# Designing a nanobody against a YubB ferredoxin-like domain-containing protein

Target, YubB ferredoxin-like domain-containing protein: MCVVNLRRLKMPNHTDNRVILSHDDSQQIDKIYNVMNTGDAELCNYLIPEPRDDADEPMSGWYDWRLDNWGTKWDIYNATCERMDANTLVMSFDTAWSPPIPVYDKLVDMGFEVNARYLDEGWMFIGEYVDGDDWSSVEVESVVEDYPDLDLEFGISDRIAEYAEENKDD

Starting nanobody binder, numbered sequentially along its chain: QVQLVESGGGLVQPGGSLRLSCAASRSLSDALEVGWYRQAPGKERESVASHITGYPPYYADSVKGRFTISRDNAKNTVYLQMNSLKPEDTAVYYCTTFYRDRRGESWGQGTQVTVSS

Co-folded model of the target and the binder:
């Protein structure tokens, strides 16, 4: 029986998002790249702008609006973005609790190809979004056998082995 | 590393009040979010109240009008005032702070709130 998920005792959690983004029009890639390389990138707000009142203040109900429209309550953070070629970005960022599935849907609607892999820091879920198809599992350890690409991406089997080794002699 | 010390939980009758406190070792003004979460036995965790700088406080529908989040930056402390308590509010309550760096992630041991006659 695996005890690797000691992080499930930790609340609250960050979700690690790793995204490969492609578009046939390199100018569309340019726009995302520029957003991601501005300090404190606000990708969610760029793609799906949050409503503001006449005084440029957040609206009442902002929290539920963000969950409904971004899938997460904060914009992205700890972001990196590397351009692989004129038509492809490799991005990484955190979101609060959950992946920003509606933002991925927006990118697909804009003609992007989106492959996003995500892992909850506490191992409450792991998943993959491919061009509108979102799959996830609450049994993170099962990807070692069933989804080797996710295991490789996030090092699930490596982490399990490290935990077992750290606890074997004591 | 951020340390959080929660206090103020206990046993209270339905309709009663409690005030939870959470003292933080790192400046709350630097936090992306401060908040309160709860987990009842056998249930998933849920956000109860939170504050993100520049936004009105968030409250879960189940506690709106009964609970109030506040903070005192001089004391580096966040509070949850809980009024009109119901048995459904029985849970372990956790104070949380979120910072952009992962080293700032923190939660405490929690404080038990039990609402029972």
């Amino acid at each position: 029986m695996c005890v690797v998920n000691l992080r499930r005792l930790k609340m609250p959690n960050h979700t690690d998002n790793r995204v490969i983004l492609s578009h046939d029009d390199s100018q569309q890639i340019d726009k995302i790249y520029n957003v991601m390389n501005t300090g404190d990138a606000e990708l969610c707000n760029y793609l799906i702008p949050e409503p503001r009142d006449d005084a440029d203040e957040p609206m009442s109900g902002w929290y539920d609006w963000r969950l409904d429209n971004w899938g997460t309550k904060w914009d992205i953070y700890n972001a990196t973005c590397e351009r692989m070629d004129a038509n492809t970005l490799v991005m990484s960022f955190d979101t609060a609790w959950s992946p920003p599935i509606p933002v991925y849907d927006k990118l697909v609607d804009m003609g992007f190809e989106v492959n996003a892999r995500y892992l909850d820091e506490g191992w409450m879920f792991i998943g993959e979004y491919v061009d509108g198809d979102d799959w996830s599992s609450v049994e993170v350890e099962s990807v070692v056998e069933d989804y080797p690409d996710l295991d490789l991406e996030f090092g699930i089997s490596d982490r399990i082995a490290e935990y077992a080794e750290e606890n074997k002699d004591d | 590393q951020v340390q959080l010390v929660e206090s103020g939980g206990g046993l209270v009758q339905p309709g009663g009040s409690l005030r939870l406190s959470c003292a933080a070792s790192r400046s709350l003004s630097d936090a992306l979010e401060v908040g309160w979460y709860r987990q009842a036995p056998g249930k998933e965790r849920e956000s109860v109240a939170s504050h993100i700088t520049g936004y009105p406080p968030y409250y879960a529908d189940s506690v709106k009008g009964r609970f109030t989040i506040s903070r005192d930056n001089a004391k580096n402390t966040v509070y949850l005032q809980m009024n009109s308590l119901k048995p459904e509010d029985t849970a372990v309550y956790y104070c949380t702070t979120f910072y952009r760096d992962r080293r700032g992630e923190s939660w405490g041991q929690g404080t038990q709130v039990t609402v029972s006659s």

All structures and binding outcomes here are computed predictions, untested by experiment.

## Design 1

Might replacing F with W at binder position 98 be expected to weaken binding?

Result: No; binding should be similar. This CDR3 residue keeps target H14 and W74, trading P12 for N13, A96 and W97. The larger ring's reach brings no evident benefit, so the starting design remains the incumbent.

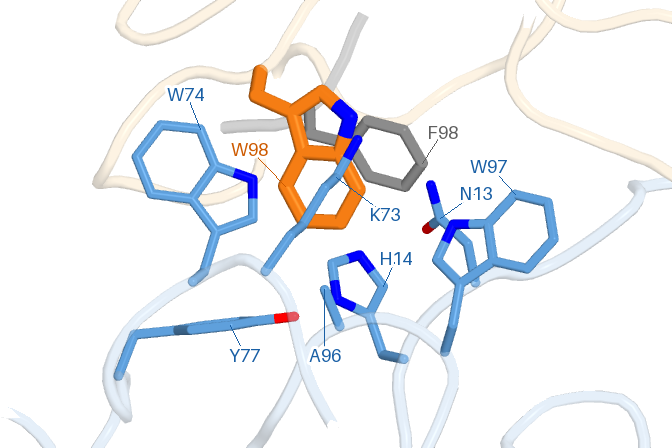
F (gray) to W (orange) at position 98, near target H14, W74 and W97 (blue). Dashes in these pictures mark polar contacts in a single prediction; the text follows the consensus of the predictions, so the two can differ.

## Design 2

What does Y to K at position 55 do to the complex's predicted strength?

Result: Weakens it. In CDR2, tyrosine hydrogen-bonds to target E50, R52 and R66 and rests against P58 and W62. The lysine variant cannot be placed reliably, perhaps because a flexible chain substitutes poorly for that ring.

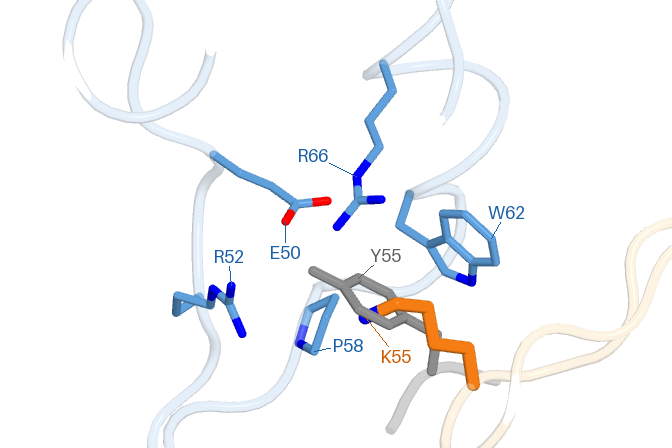
Y to K at position 55, near target E50, W62 and R66.

## Design 3

True or false: E to H at position 33, G to S at 54 and Y to I at 55 would boost predicted affinity.

Result: False; it goes down. The replacements remove Y55's ring and the CDR1 acid that pairs with target K73, while G54 only grazed target P58. The binding arrangement becomes uncertain, and no single replacement can be blamed.

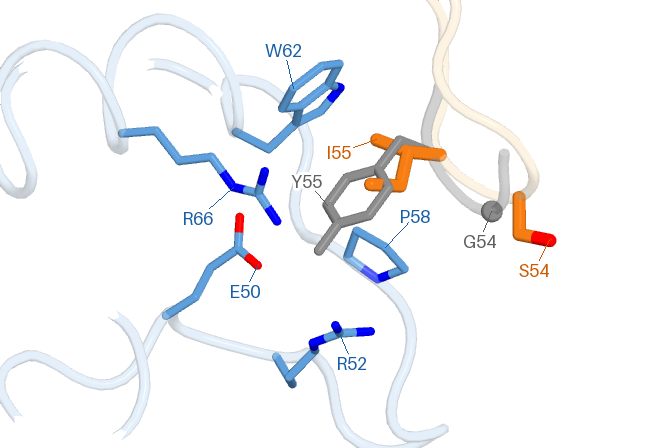
Y to I at position 55 and G to S at 54, overlaid on the earlier pose near target P58 and W62.

## Design 4

Does S to R at position 106 compromise predicted binding relative to the incumbent?

Result: No, it matches it. This CDR3 serine only brushes target M11, and arginine finds no lasting partner. The incumbent stays.

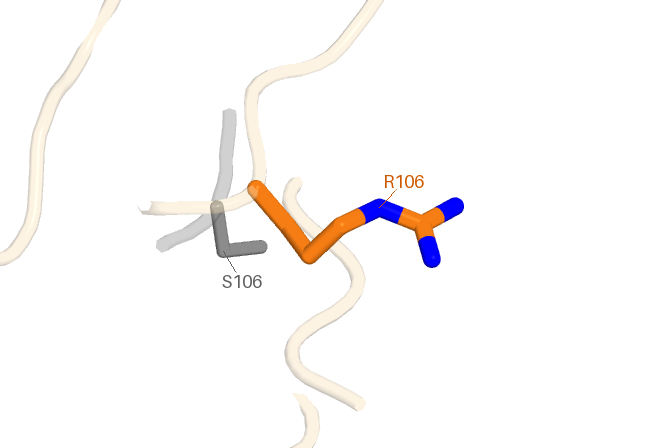
S to R at position 106, with no target residue close enough to draw.

## Design 5

Might E to D at position 105 be expected to give poorer binding?

Result: No; binding should be comparable. The shorter CDR3 acid hydrogen-bonds to target H14 and avoids the like charge of target E121. Both look helpful, yet the starting design is not displaced.

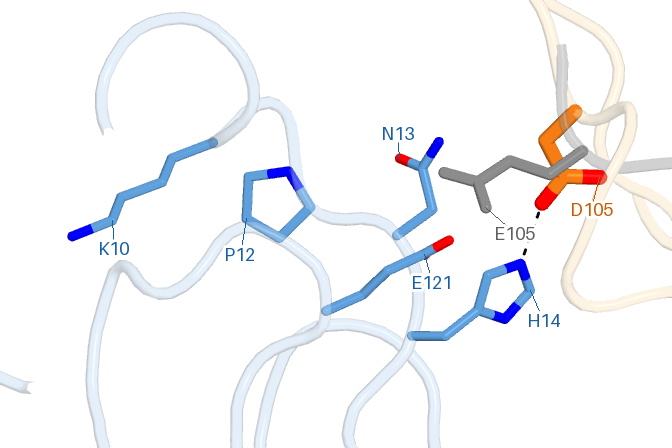
E to D at position 105, near target H14 and E121.

## Design 6

What do E to D at position 33, P to S at 56 and F to W at 98 do to modelled binding strength?

Result: They increase it, making a new incumbent. D33 preserves the salt bridge to target K73 and hydrogen bond to W74. S56, in CDR2, keeps a backbone hydrogen bond to target W62 without proline's packing. W98 leaves target P12 and H14 to lie against W74 and Y77.

The binder also shifts: its R103 now pairs with target D16 and D94, while its R102 loses D94 and its L32 leaves W74. Tryptophan alone made little difference earlier, and the gain cannot be assigned to one replacement.

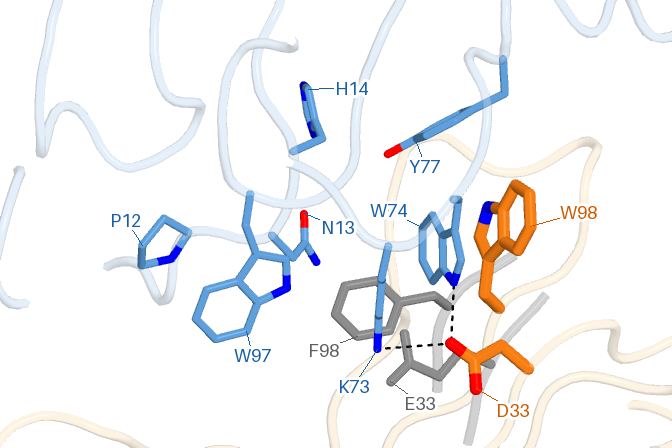
F to W at position 98 and E to D at 33, near target K73, W74 and Y77.

## Design 7

True or false: I to L at position 52 would raise predicted affinity.

Result: True, and leucine is carried forward. This CDR2 residue keeps target W62 but releases W74, while binder S50 gains contacts with target W62 and K73. Moving the side chain's branch may let the loop settle better, although other contacts disappear, including R103's bridge to target D16.

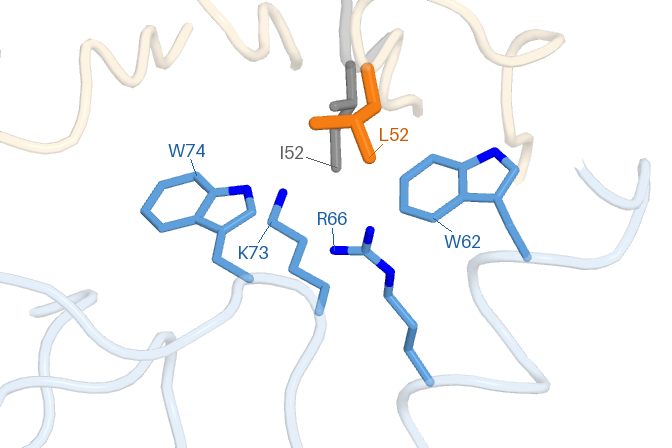
I to L at position 52, near target W62 and W74.

## Design 8

Do Y to W at position 55, R to H at 100 and R to N at 102 compromise predicted binding?

Result: Yes, severely. In the incumbent, Y55 hydrogen-bonds to target E50 and R66, R100 pairs with target E42, and R102 skims target N78. No dependable pose emerges, possibly because CDR2 and CDR3 lose polar anchors together.

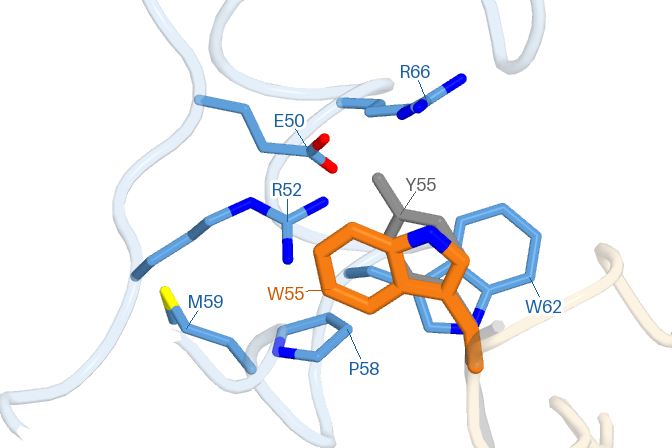
Y to W at position 55, overlaid on the earlier pose near target E50, W62 and R66.

## Design 9

Might R to E at position 102 be expected to weaken binding?

Result: No; it should bind better, and becomes the incumbent. Arginine grazed target N78, and glutamate merely grazes Y77 and N78, so the benefit may be indirect. Binder R103 regains target D16 and adds a backbone hydrogen bond with H14, while binder Y37 takes over from S50 in hydrogen-bonding to target K73.

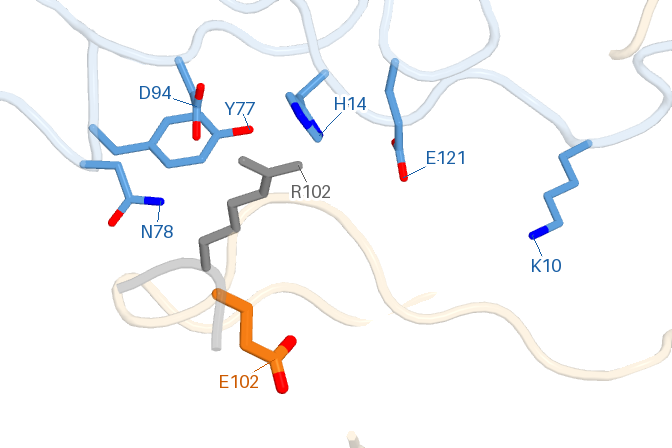
R to E at position 102, near target Y77 and N78.

## Design 10

What does S to D at position 50 do to the complex's predicted strength?

Result: Strengthens it, and the replacement is kept. Serine touched target Y63; aspartate also reaches W62 and forms a salt bridge with K73. That lysine apparently welcomes another acid alongside binder D33.

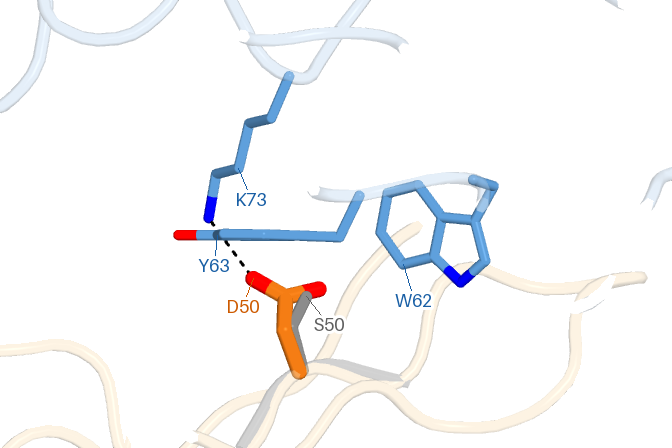
S to D at position 50, near target W62, Y63 and K73.

## Design 11

True or false: R to I at position 100 would boost computed affinity.

Result: False; it falls sharply. Arginine lies against target D40 and forms a salt bridge with it. Isoleucine, shorter and uncharged, holds no steady contact, suggesting that the charge pair matters.

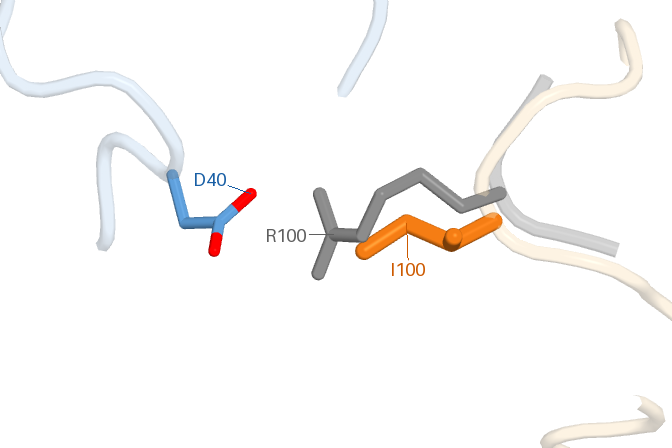
R to I at position 100, near target D40.

## Design 12

Does D to Q at position 33 compromise predicted binding?

Result: Yes, greatly. Glutamine retains the hydrogen bond and packing with target W74 but loses the salt bridge to K73. Since glutamate and aspartate both made that bridge, negative charge is the likely requirement.

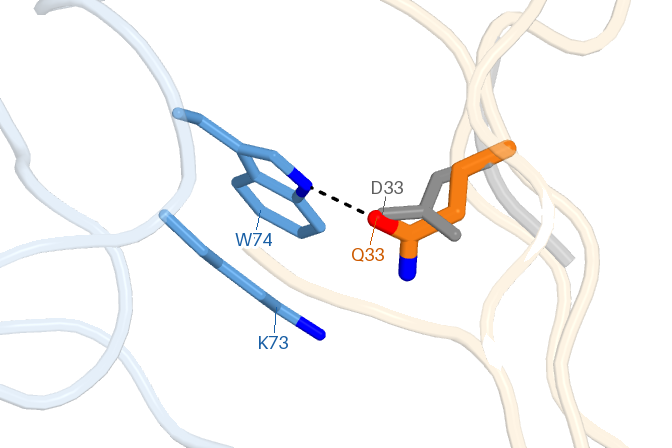
D to Q at position 33, near target K73 and W74.

## Design 13

Might Y to F at position 55, S to D at 56 and W to F at 98 be expected to impair binding?

Result: Yes, much poorer binding is expected. F55 still meets target P58 and W62 but cannot hydrogen-bond to E50 and R66. D56 keeps its backbone bond and adds target S60, while F98 keeps tryptophan's partners. The missing hydroxyl is a plausible cause, though not isolated here.

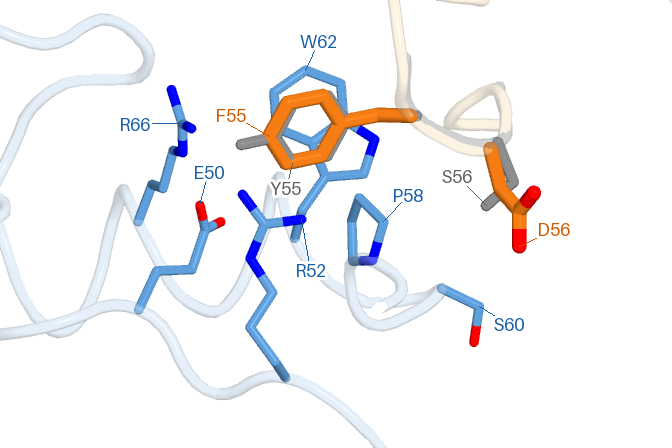
Y to F at position 55 and S to D at 56, near target E50, S60 and R66.

## Design 14

What does Y to W at position 55, alone, do to modelled binding strength?

Result: Greatly weakens it. Tryptophan covers target E50, P58, M59 and W62 but loses the hydrogen bonds to E50 and R66. Extra surface seemingly cannot replace a well-placed hydroxyl.

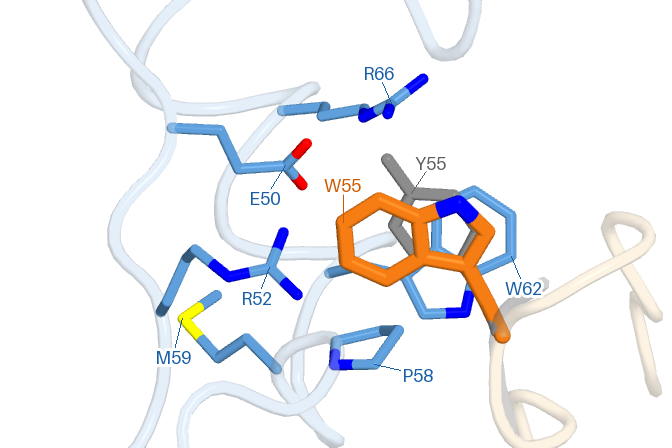
Y to W at position 55, near target E50, M59 and W62.

## Design 15

True or false: L to V at position 52, G to N at 54 and R to P at 100 would improve predicted affinity.

Result: False; it drops steeply, leaving the pose uncertain. Valine shortens the side chain facing target W62, asparagine adds bulk near P58, and proline cannot pair with D40. Losing arginine was costly alone, but any of these may contribute.

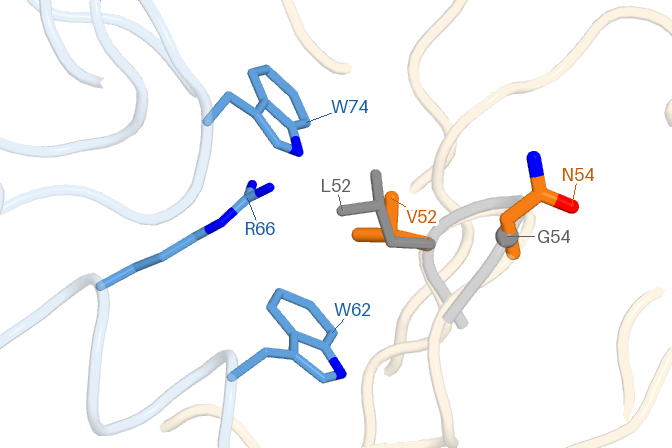
L to V at position 52 and G to N at 54, overlaid on the earlier pose near target W62 and W74.

## Design 16

Does Y to F at position 58 compromise predicted binding relative to the incumbent?

Result: Yes, heavily. Either ring at this CDR2 position sits against target W62 and Y63, and binder E105 even gains target N13. The contacts do not explain the loss.

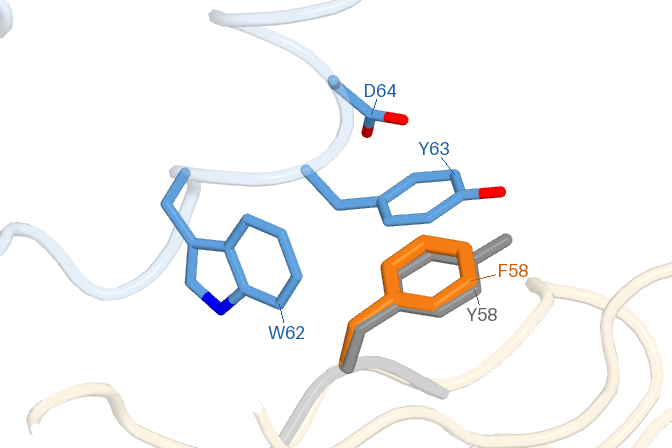
Y to F at position 58, near target W62, Y63 and D64.

## Design 17

Might Y to L at position 55, R to L at 100 and E to S at 105 be expected to weaken binding?

Result: Yes, it should be far weaker. The replacements remove groups that hydrogen-bond to target E50 and R66 and form salt bridges with D40 and K73. No reliable arrangement emerges, and their effects cannot be separated.

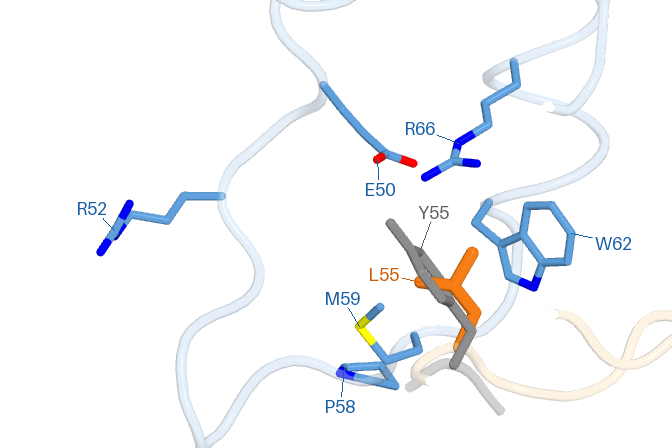
Y to L at position 55, near target E50, W62 and R66.

## Design 18

What do Y to G at position 55, R to S at 100 and E to L at 105 do to the complex's predicted strength?

Result: They weaken it greatly. The same polar groups disappear, and glycine offers target P58 and W62 no side chain. Together these losses may explain why the binder cannot be placed with confidence.

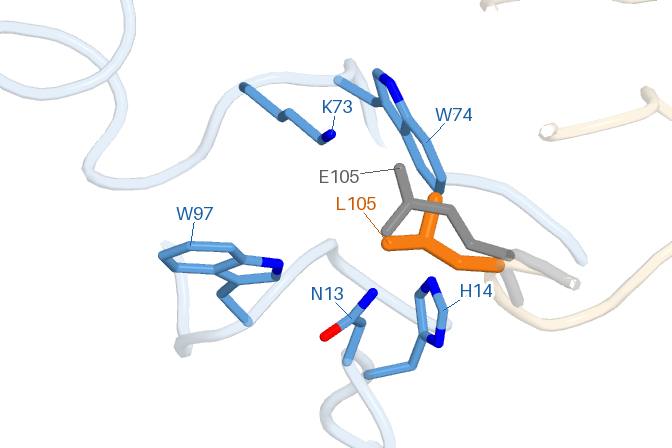
E to L at position 105, overlaid on the earlier pose near target K73 and W74.

## What the predictions favor

Design 10 is the overall best, with a confidently modelled interface and far better predicted binding than the start. It carries D33, D50, L52, S56, W98 and E102.

Final sequence: QVQLVESGGGLVQPGGSLRLSCAASRSLSDALDVGWYRQAPGKERESVADHLTGYSPYYADSVKGRFTISRDNAKNTVYLQMNSLKPEDTAVYYCTTWYRDERGESWGQGTQVTVSS

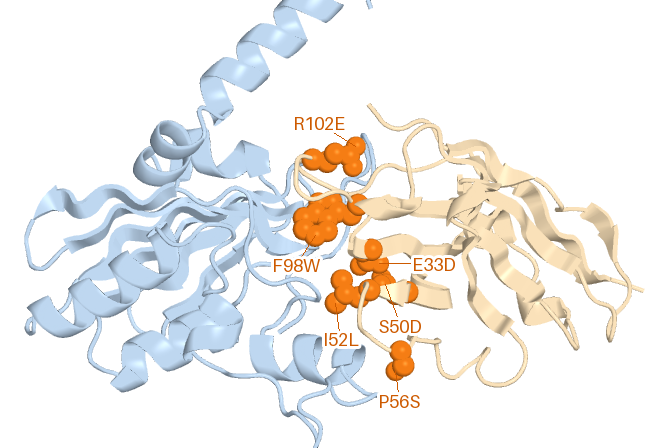
The final complex, with the target pale blue, the binder pale orange and changed side chains as orange spheres.

The predictions favor acids around target K73: aspartates at binder positions 33 and 50, joined by E105. They favor arginine at 100 facing target D40, and the model also pairs binder R103 with target D16 and D94. Around target W62, they prefer leucine at 52 and tyrosines at 55 and 58, with Y55 hydrogen-bonding to target E50 and R66. An aromatic ring at 98 covers target W74 and Y77.

They argue against neutralizing position 33, making position 100 hydrophobic, or exchanging the tyrosines at 55 and 58, even for other aromatic residues.